# Shaping a minibinder for an Anaerolineales Fe/B12 periplasmic-binding domain

The target is an Fe/B12 periplasmic-binding domain-containing protein from an Anaerolineales bacterium.

Target sequence: MVNPIRRVVICGTSVFLMAIEAGLAKLPGMEVVRLNPHLPGAEARIMALSPDVVIVERSDNHAGQTQMLLSHGLPLVELDASRNVITVLSGRQVQVSKMEDLVRVIERALRTSFQDTDGD

Starting minibinder: NSIFVPDSLRIDVSDLSAEELSPLVSLLILYAIVRAAHARGELSEELIEEARASLRAFKRKARGNPRLFRLYEFFAEIVDEMEEEQRRQ

Modelled complex:
């Protein structure tokens, strides 16, 4: 019997991401595909792979790619080596029928942070 | 009447070596998958158990590192909360 496969797409070409790819390949049930985000059609290929998570390296030139992937419901792990920060980005569709629903959504968004890193 | 609600979790890793970063990234990948499944109402007992196994492996790597151990505690509490919510539905 084969364990479920989790598909991880790594968008980047840096040596750092190659090391991440190598480490992930050792995990059971993990399928890792690395893509060059600078090549034409990268976003369409990412979508076609139907990944469970996308790892991106932060770049000023690719902020729109990050938002587009998020808008399709893909969780991201964003690596920013220059600031030594890893950010997990996700989202969900929330039914909003009352103002109280919207307030609750905003309050929850403000609470989601690791305290040792930000002091929220 | 639905809206897309973004969530973010930012982790400062300036004090972590490459050896410490690898298990953290592995944990964060599974966390992202679990959180997305929970948000869609698709969190299964099997996926929760995968998250628990990953947390146990991370806990072993966090031994002797207070920063990593606090991260372990943080994610373990989140998984506990998601599991509890699943049972009450």
């Amino acid at each position: 019997m084969v364990n479920p496969i989790r598909r991880v797409v790594i968008c980047g070409t840096s040596v750092f991401l190659m090391a991440i790819e190598a480490g992930l390949a050792k995990l059971p049930g993990m399928e890792v595909v690395r893509l060059n985000p600078h090549l034409p059609g990268a976003e369409a290929r990412i979508m076609a792979l139907s990944p469970d998570v996308v790892i991106v390296e932060r770049s000023d030139n690719h902020a729109g790619q990050t938002q587009m992937l998020l808008s399709h419901g893909l969780p991201l792990v964003e690596l920013d080596a220059s600031r030594n920060v890893i950010t997990v980005l996700s989202g969900r569709q929330v039914q909003v029928s009352k103002m109280e629903d919207l307030v609750r959504v905003i309050e929850r968004a403000l609470r989601t942070s690791f305290q040792d890193t930000d002091g929220d | 009447n639905s809206i897309f609600v973004p969530d973010s979790l930012r982790i400062d890793v300036s004090d972590l070596s490459a050896e410490e970063l690898s298990p953290l990234v592995s944990l964060l990948i599974l966390y992202a998958i679990v959180r997305a499944a929970h948000a869609r109402g698709e969190l299964s007992e099997e996926l929760i158990e995968e998250a628990r196994a990953s947390l146990r492996a991370f806990k072993r790597k966090a031994r002797g590192n207070p920063r990593l151990f606090r991260l372990y505690e943080f994610f373990a509490e989140i998984v506990d909360e998601m599991e509890e919510e699943q049972r009450r539905q």

All structures and effects on binding described here are computed, and none has been tested experimentally.

## The first helix and the strand

What does S22M/I33K, in the binder's first helix, do to the starting design? The predicted effect is positive, and this design becomes the reference. S22 has no steady partner, whereas the longer, nonpolar M22 reaches target G23 and L24. I33 lies against target R6, D52 and V53, while K33 forms a salt bridge with D52 and a hydrogen bond to the backbone of target I5. Both edits suit their surroundings, so either could contribute.

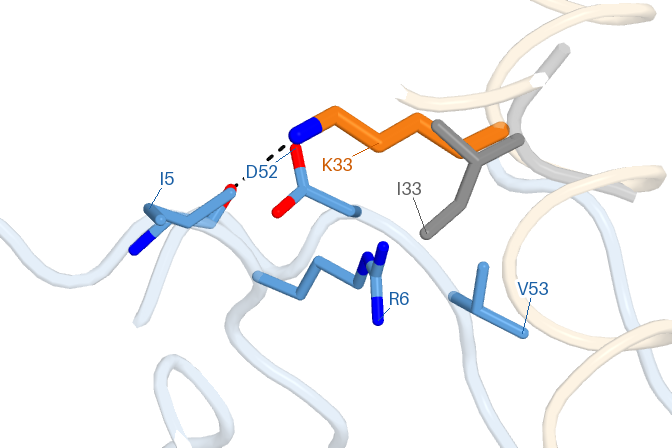
I33K beside target I5, R6, D52 and V53, with the old side chain gray, the new one orange and the target blue, as in all close-ups. Dashes in these pictures mark polar contacts in a single prediction; the text goes by what most predictions agree on, which may be fewer bonds.

How does P6V/I29L, in the strand and first helix, compare? It outperforms the reference in silico and takes its place. P6 only grazes target S90 and G91, but V6 rests against target L70, and valine generally suits a strand better than proline. L29 keeps isoleucine's hydrophobic contacts with target L24, V53 and I55, trading V8 for V77. Binder D7 also gains a salt bridge with target R92.

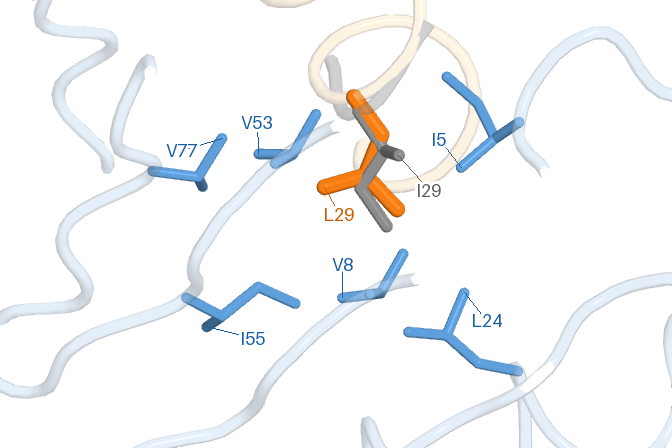
I29L among target V8, L24, V53, I55 and V77.

## The end of the strand and the adjoining loop

What about D12P/E50D, in the strand and second helix? Predicted binding is about the same, so the reference stays. Aspartate and proline at 12 both merely brush the target near N84, and either acid at 50 touches target P4. Neither side chain appears to carry much of the interface.

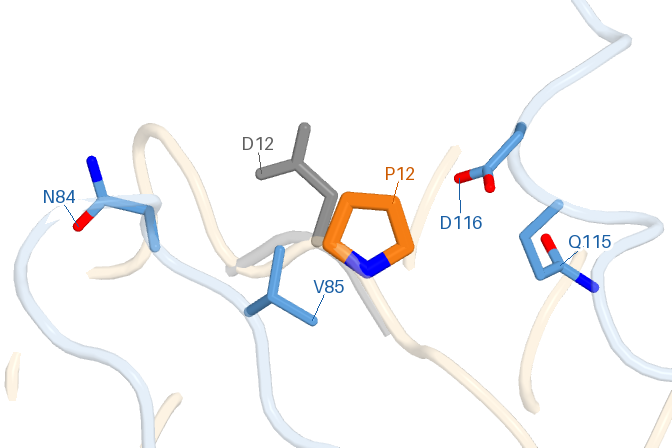
D12P near target N84, V85, Q115 and D116.

What happens with V13T/S14T in the loop after the strand? The design performs on a par with the reference in silico and is not kept. T13 preserves valine's backbone pairing with target N84 and contact with I86, adding a hydrogen bond to the N84 backbone. T14 touches N84 more lightly than serine does. An extra hydrogen bond does not necessarily bring a net gain.

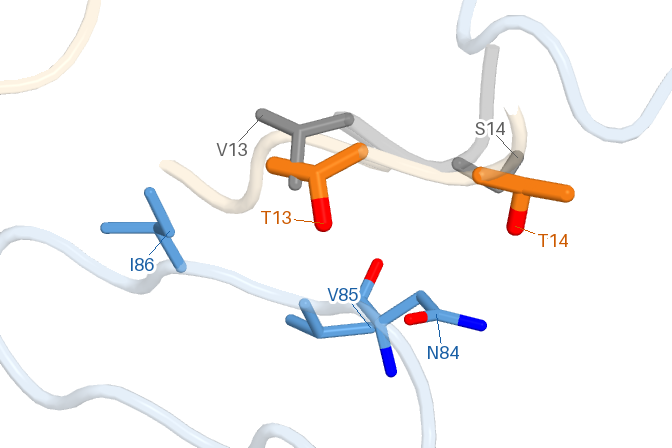
V13T/S14T beside target N84, V85 and I86.

## The middle of the first helix

How does L21F/L28Q/E50Q, in the first and second helices, fare? It is expected to be a much weaker binder and is discarded. The pose shifts. F21 extends its reach from target F16 to I20, V77 and I86 as well, while Q50 loses touch with target P4. L28 sits against target I86 and V88; Q28 leaves I86, meets V53 and V77, and hydrogen-bonds to the backbone of L76 and L89. A polar amide in this hydrophobic patch is a plausible cause, though the other edits may contribute.

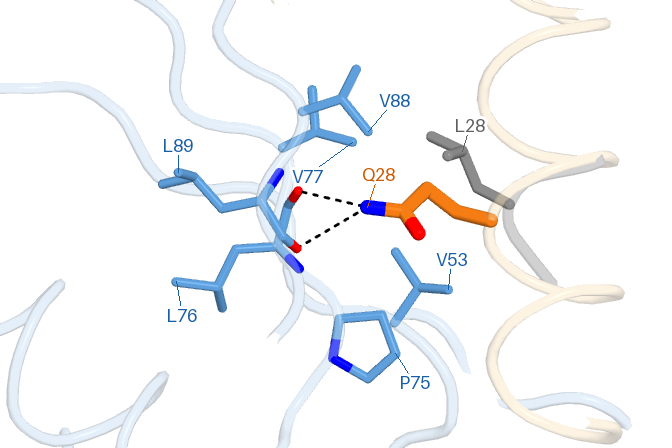
L28Q near target V53, L76, V77, V88 and L89, with the old binder laid onto the new pose.

And L28E/A32G, both in the first helix? The predicted effect is strongly negative, leaving the reference in place. Again the pose moves. E28 gives up target I86 and V88 and puts a charge beside nonpolar V53 and V77. G32 lacks the methyl group that A32 sets against target V53 and P75, and glycine tends to destabilize helices. Neither edit is isolated, but the results with glutamine and glutamate both suggest that position 28 should stay hydrophobic.

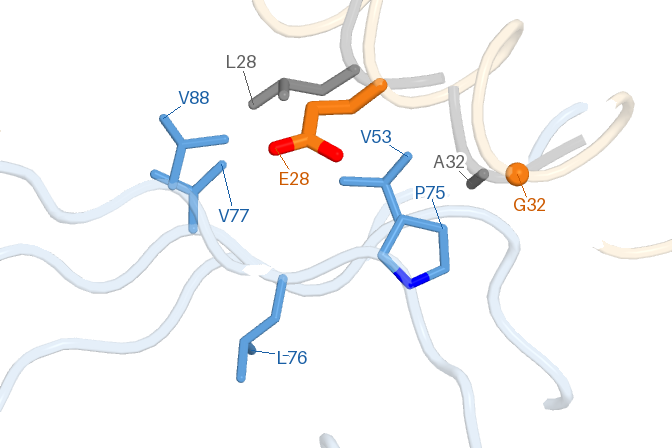
L28E/A32G near target V53, P75, V77 and V88, with the old binder laid onto the new pose.

## The strand and the surrounding helices

What follows from R10T/I11V/F75M, in the strand and third helix? This design is expected to be a stronger binder and becomes the reference. R10 touches target V85 and S113 and pairs with the backbone of F114. T10 keeps V85 and F114, meets Q115, hydrogen-bonds to T87 and adds backbone pairing with D116. Binder S8 now pairs with target F114 too.

V11 retains isoleucine's backbone bond to target I86, and neither residue at 75 has a steady target contact. More extensive pairing along the strand may explain the gain, but no edit can take sole credit.

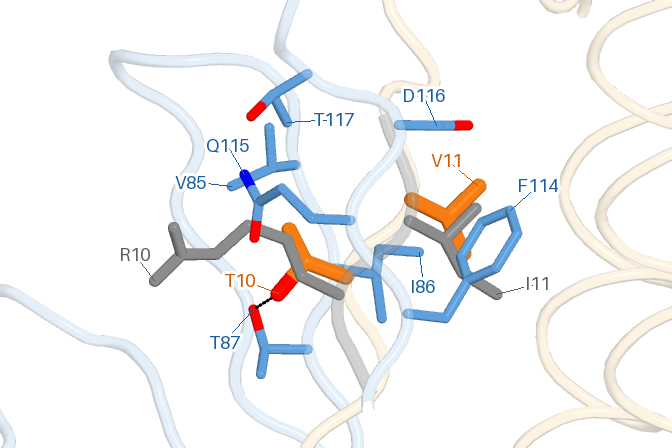
R10T/I11V beside target V85, I86, T87, F114, Q115 and D116.

Where does F4Y/L29K/E81A, spanning the strand and the first and third helices, lead? It underperforms badly in silico and is dropped. No reliable pose emerges, so only the old contacts offer clues. F4 lies against target L70, S71 and G91 through Q93; L29 nestles among target L24, V53, I55 and V77; and E81 forms a salt bridge with target R111. Burying lysine at 29 is probably costly, although the added hydroxyl at 4 or the missing acid at 81 could also matter.

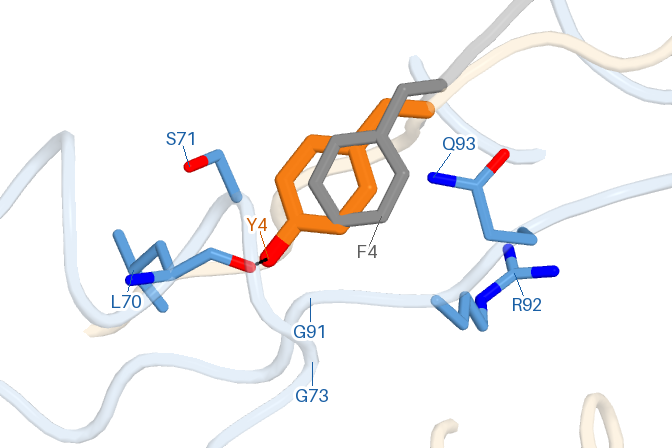
The site of F4Y, with target L70, S71, G91, R92 and Q93.

What is the effect of Y31E/E50D in the first and second helices? Predicted binding hardly changes, and the reference holds. Y31 only skims target V88, E31 has no steady partner, and D50 keeps glutamate's contact with target P4. Position 31 probably accepts a charge because it is peripheral in this reference.

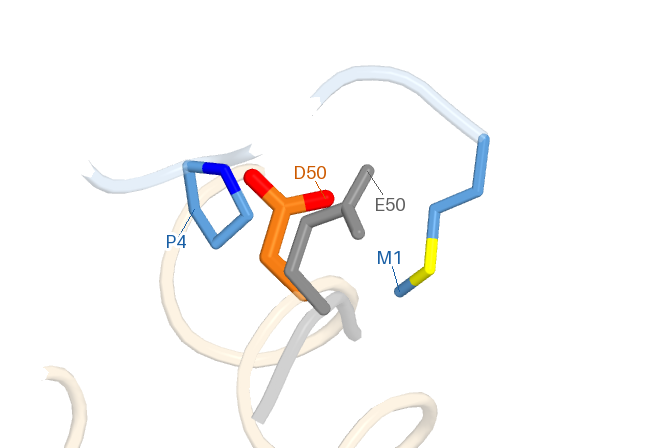
E50D near target M1 and P4.

How about L9I/V13Q/V25M, in the strand, loop and first helix? The design comes out level in silico and is set aside. I9 keeps its backbone bond to target V88 and contact with F114, but loses leucine's side-chain contact with V88. Q13 engages target N84 and I86 as valine does. M25 reaches beyond target I20 to L79 and I86, while binder T10 loses its hydrogen bond to target T87. Gains and losses may cancel.

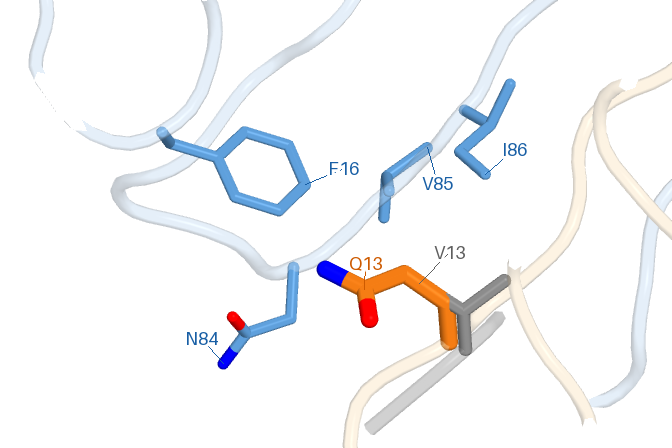
V13Q near target F16, N84, V85 and I86.

What do the first-helix edits M22F/S26I bring? The predicted effect is neutral, so neither is kept. F22 retains methionine's contacts with target G23 and L24 but not I20. I26, like serine, stays at the fringe of target L24 and L27. Added hydrophobic bulk seems to offer little when it covers no new surface.

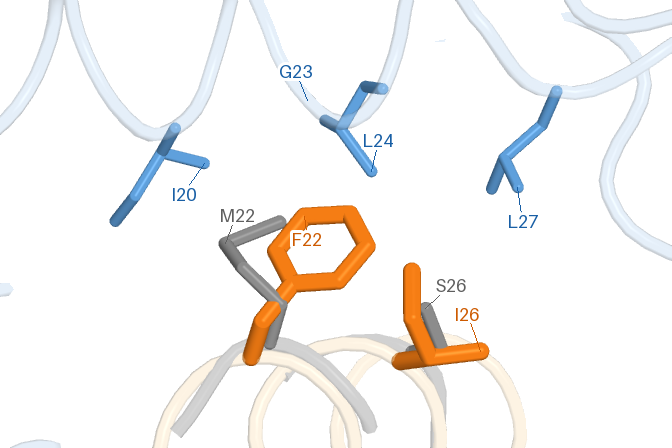
M22F/S26I beside target I20, G23, L24 and L27.

How does N1L/V13A, at either end of the strand, perform? It is expected to bind about as well as the reference, which stays. L1 makes the same backbone bond to target V96 as asparagine. A13 loses valine's side-chain contact with target N84 but still pairs with its backbone and touches I86. These positions appear to work mainly through the main chain.

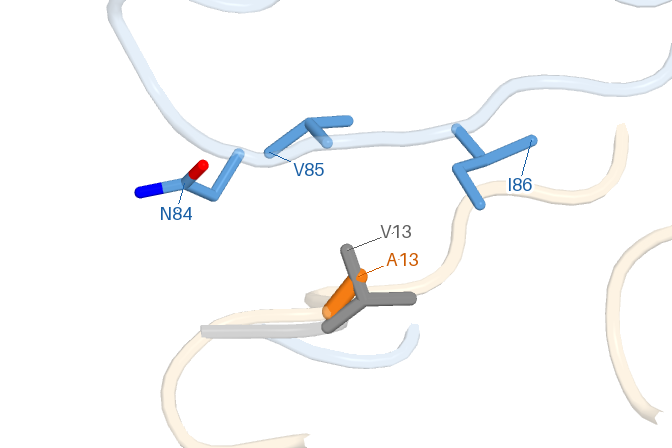
V13A beside target N84, V85 and I86.

What comes of M22L/L29W in the first helix? A far weaker binder is predicted, and the design is discarded. Of methionine's partners, target I20, G23 and L24, L22 keeps only G23. W29 loses target L24, I55 and V77, lying instead against R6, M30 and V53. Binder K33 also loses its hydrogen bond to target P4 and sits near the like-charged target R6. Tryptophan is probably too large for leucine's pocket, although M22L may share the blame.

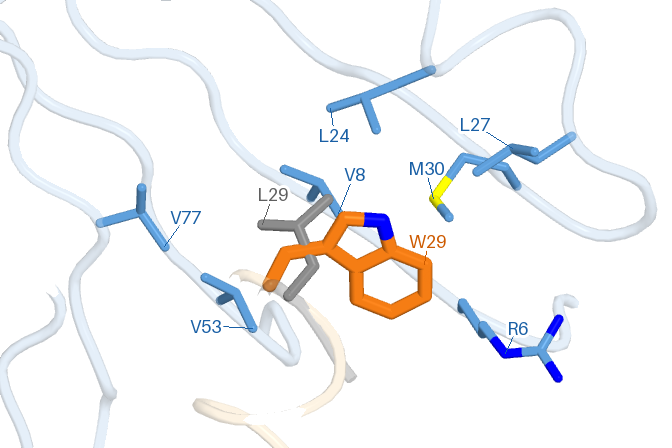
L29W among target R6, L24, M30, V53 and V77.

## Along the strand

What does T10M/V13S, in the strand and loop, change? In silico, very little, and the reference remains. M10 lacks threonine's hydrogen bond to target T87 but still touches V85 and Q115 and pairs with the backbone of F114 and D116. S13 keeps valine's pairing with target N84 and contact with I86, adding a hydrogen bond to the N84 backbone. The bond to T87 therefore looks dispensable.

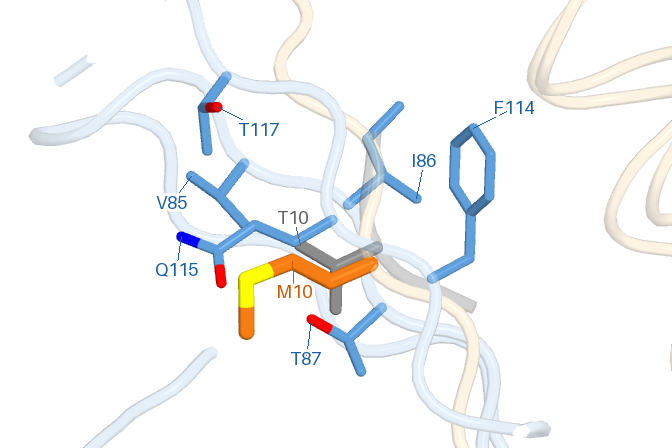
T10M near target V85, T87, F114 and Q115.

And T10S/A36W, in the strand and first helix? The predicted effect is again negligible, and the edits are not retained. S10 keeps the bond to target T87 and the backbone pairing but lets go of V85 and Q115. W36 adds target L74 and a hydrogen bond to the G73 backbone to alanine's contact with P75, so there seems to be room here. Threonine, methionine and serine at 10 all pair with target F114 and D116, which may matter more than their side chains.

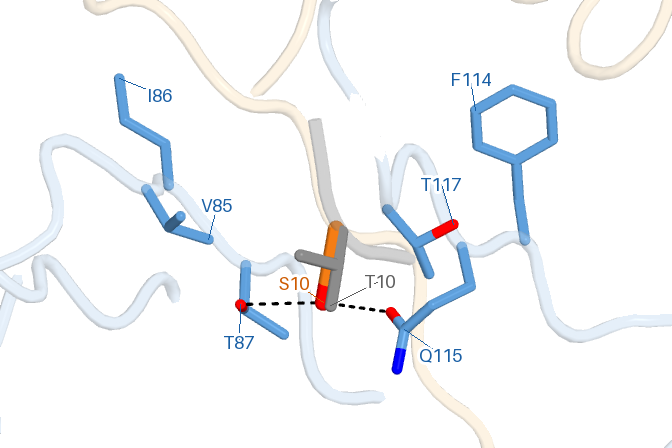
T10S near target V85, T87, F114 and Q115.

How does V11P/E50Q, in the strand and second helix, turn out? It underperforms in silico, so the reference stands. V11 pairs with the backbone of target I86, whereas P11 makes only glancing contacts. Q50 still touches target P4, as glutamate does. Proline has no backbone NH to donate, making the broken pairing the likelier cause.

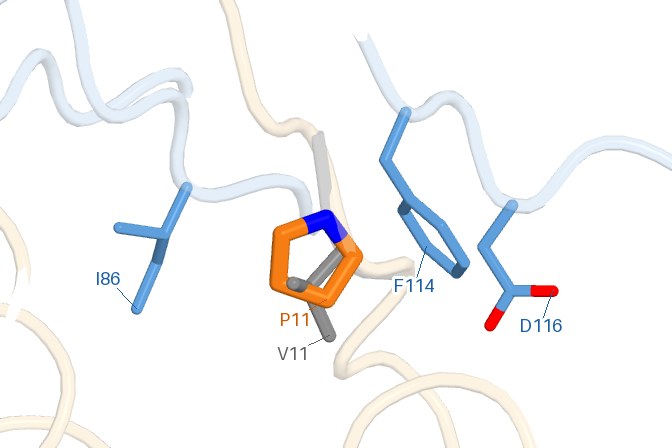
V11P near target I86, F114 and D116.

What results from D7E/F74Y, in the strand and third helix? Binding is predicted to stay about the same, and the reference is unchanged. E7 preserves aspartate's bonds to target S90, R92 and T112 and adds a salt bridge with R108. Y74 keeps phenylalanine's contacts with target T112 and F114, loses S113 and hydrogen-bonds to the T112 backbone. Binder V5, V6 and L9 lose hydrophobic contacts, perhaps offsetting these gains.

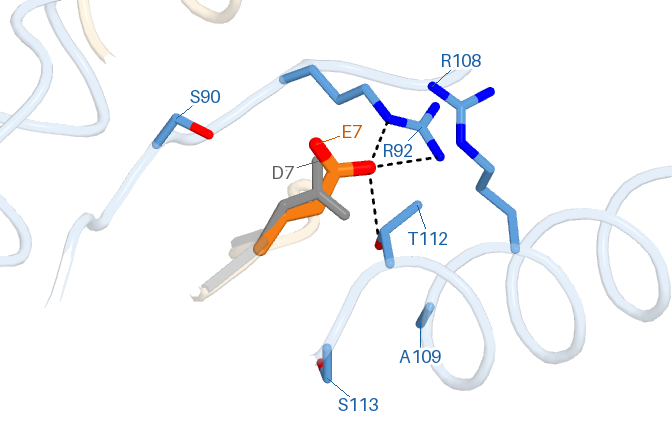
D7E near target S90, R92, R108 and T112.

## The whole interface

The best design carries P6V/R10T/I11V/S22M/I29L/I33K/F75M. It far outperforms the starting design in silico, and its interface is modeled with confidence.

Final sequence: NSIFVVDSLTVDVSDLSAEELMPLVSLLLLYAKVRAAHARGELSEELIEEARASLRAFKRKARGNPRLFRLYEFMAEIVDEMEEEQRRQ

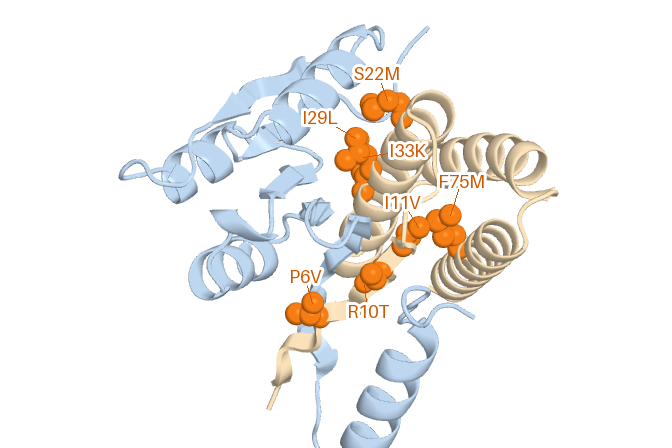
The final complex, with the target pale blue, the binder pale orange and side chains that differ from the start as orange spheres.

The predictions favor a binder strand that pairs along target N84 to V96 and also with F114 and D116. Its side chains can often vary, notably at 10 and the adjoining loop position 13, but proline is best avoided at 11, where the backbone bonds to the target. The favored design has an aromatic ring at 4, valine at 6 and an acid at 7 facing target R92.

On the first helix, the models favor medium-sized aliphatic residues at 28 and 29, covering target I86 and V88 and the pocket of L24, V53, I55 and V77. Methionine or phenylalanine suits 22, alanine fits at 32, and lysine at 33 complements target D52. The third helix offers an aromatic residue at 74 to target F114 and an acid at 81 to R111. Although the edits were never tried singly, the largest predicted losses all involve a polar or charged residue at 28, or a charged or oversized one at 29, making these the clearest things to avoid.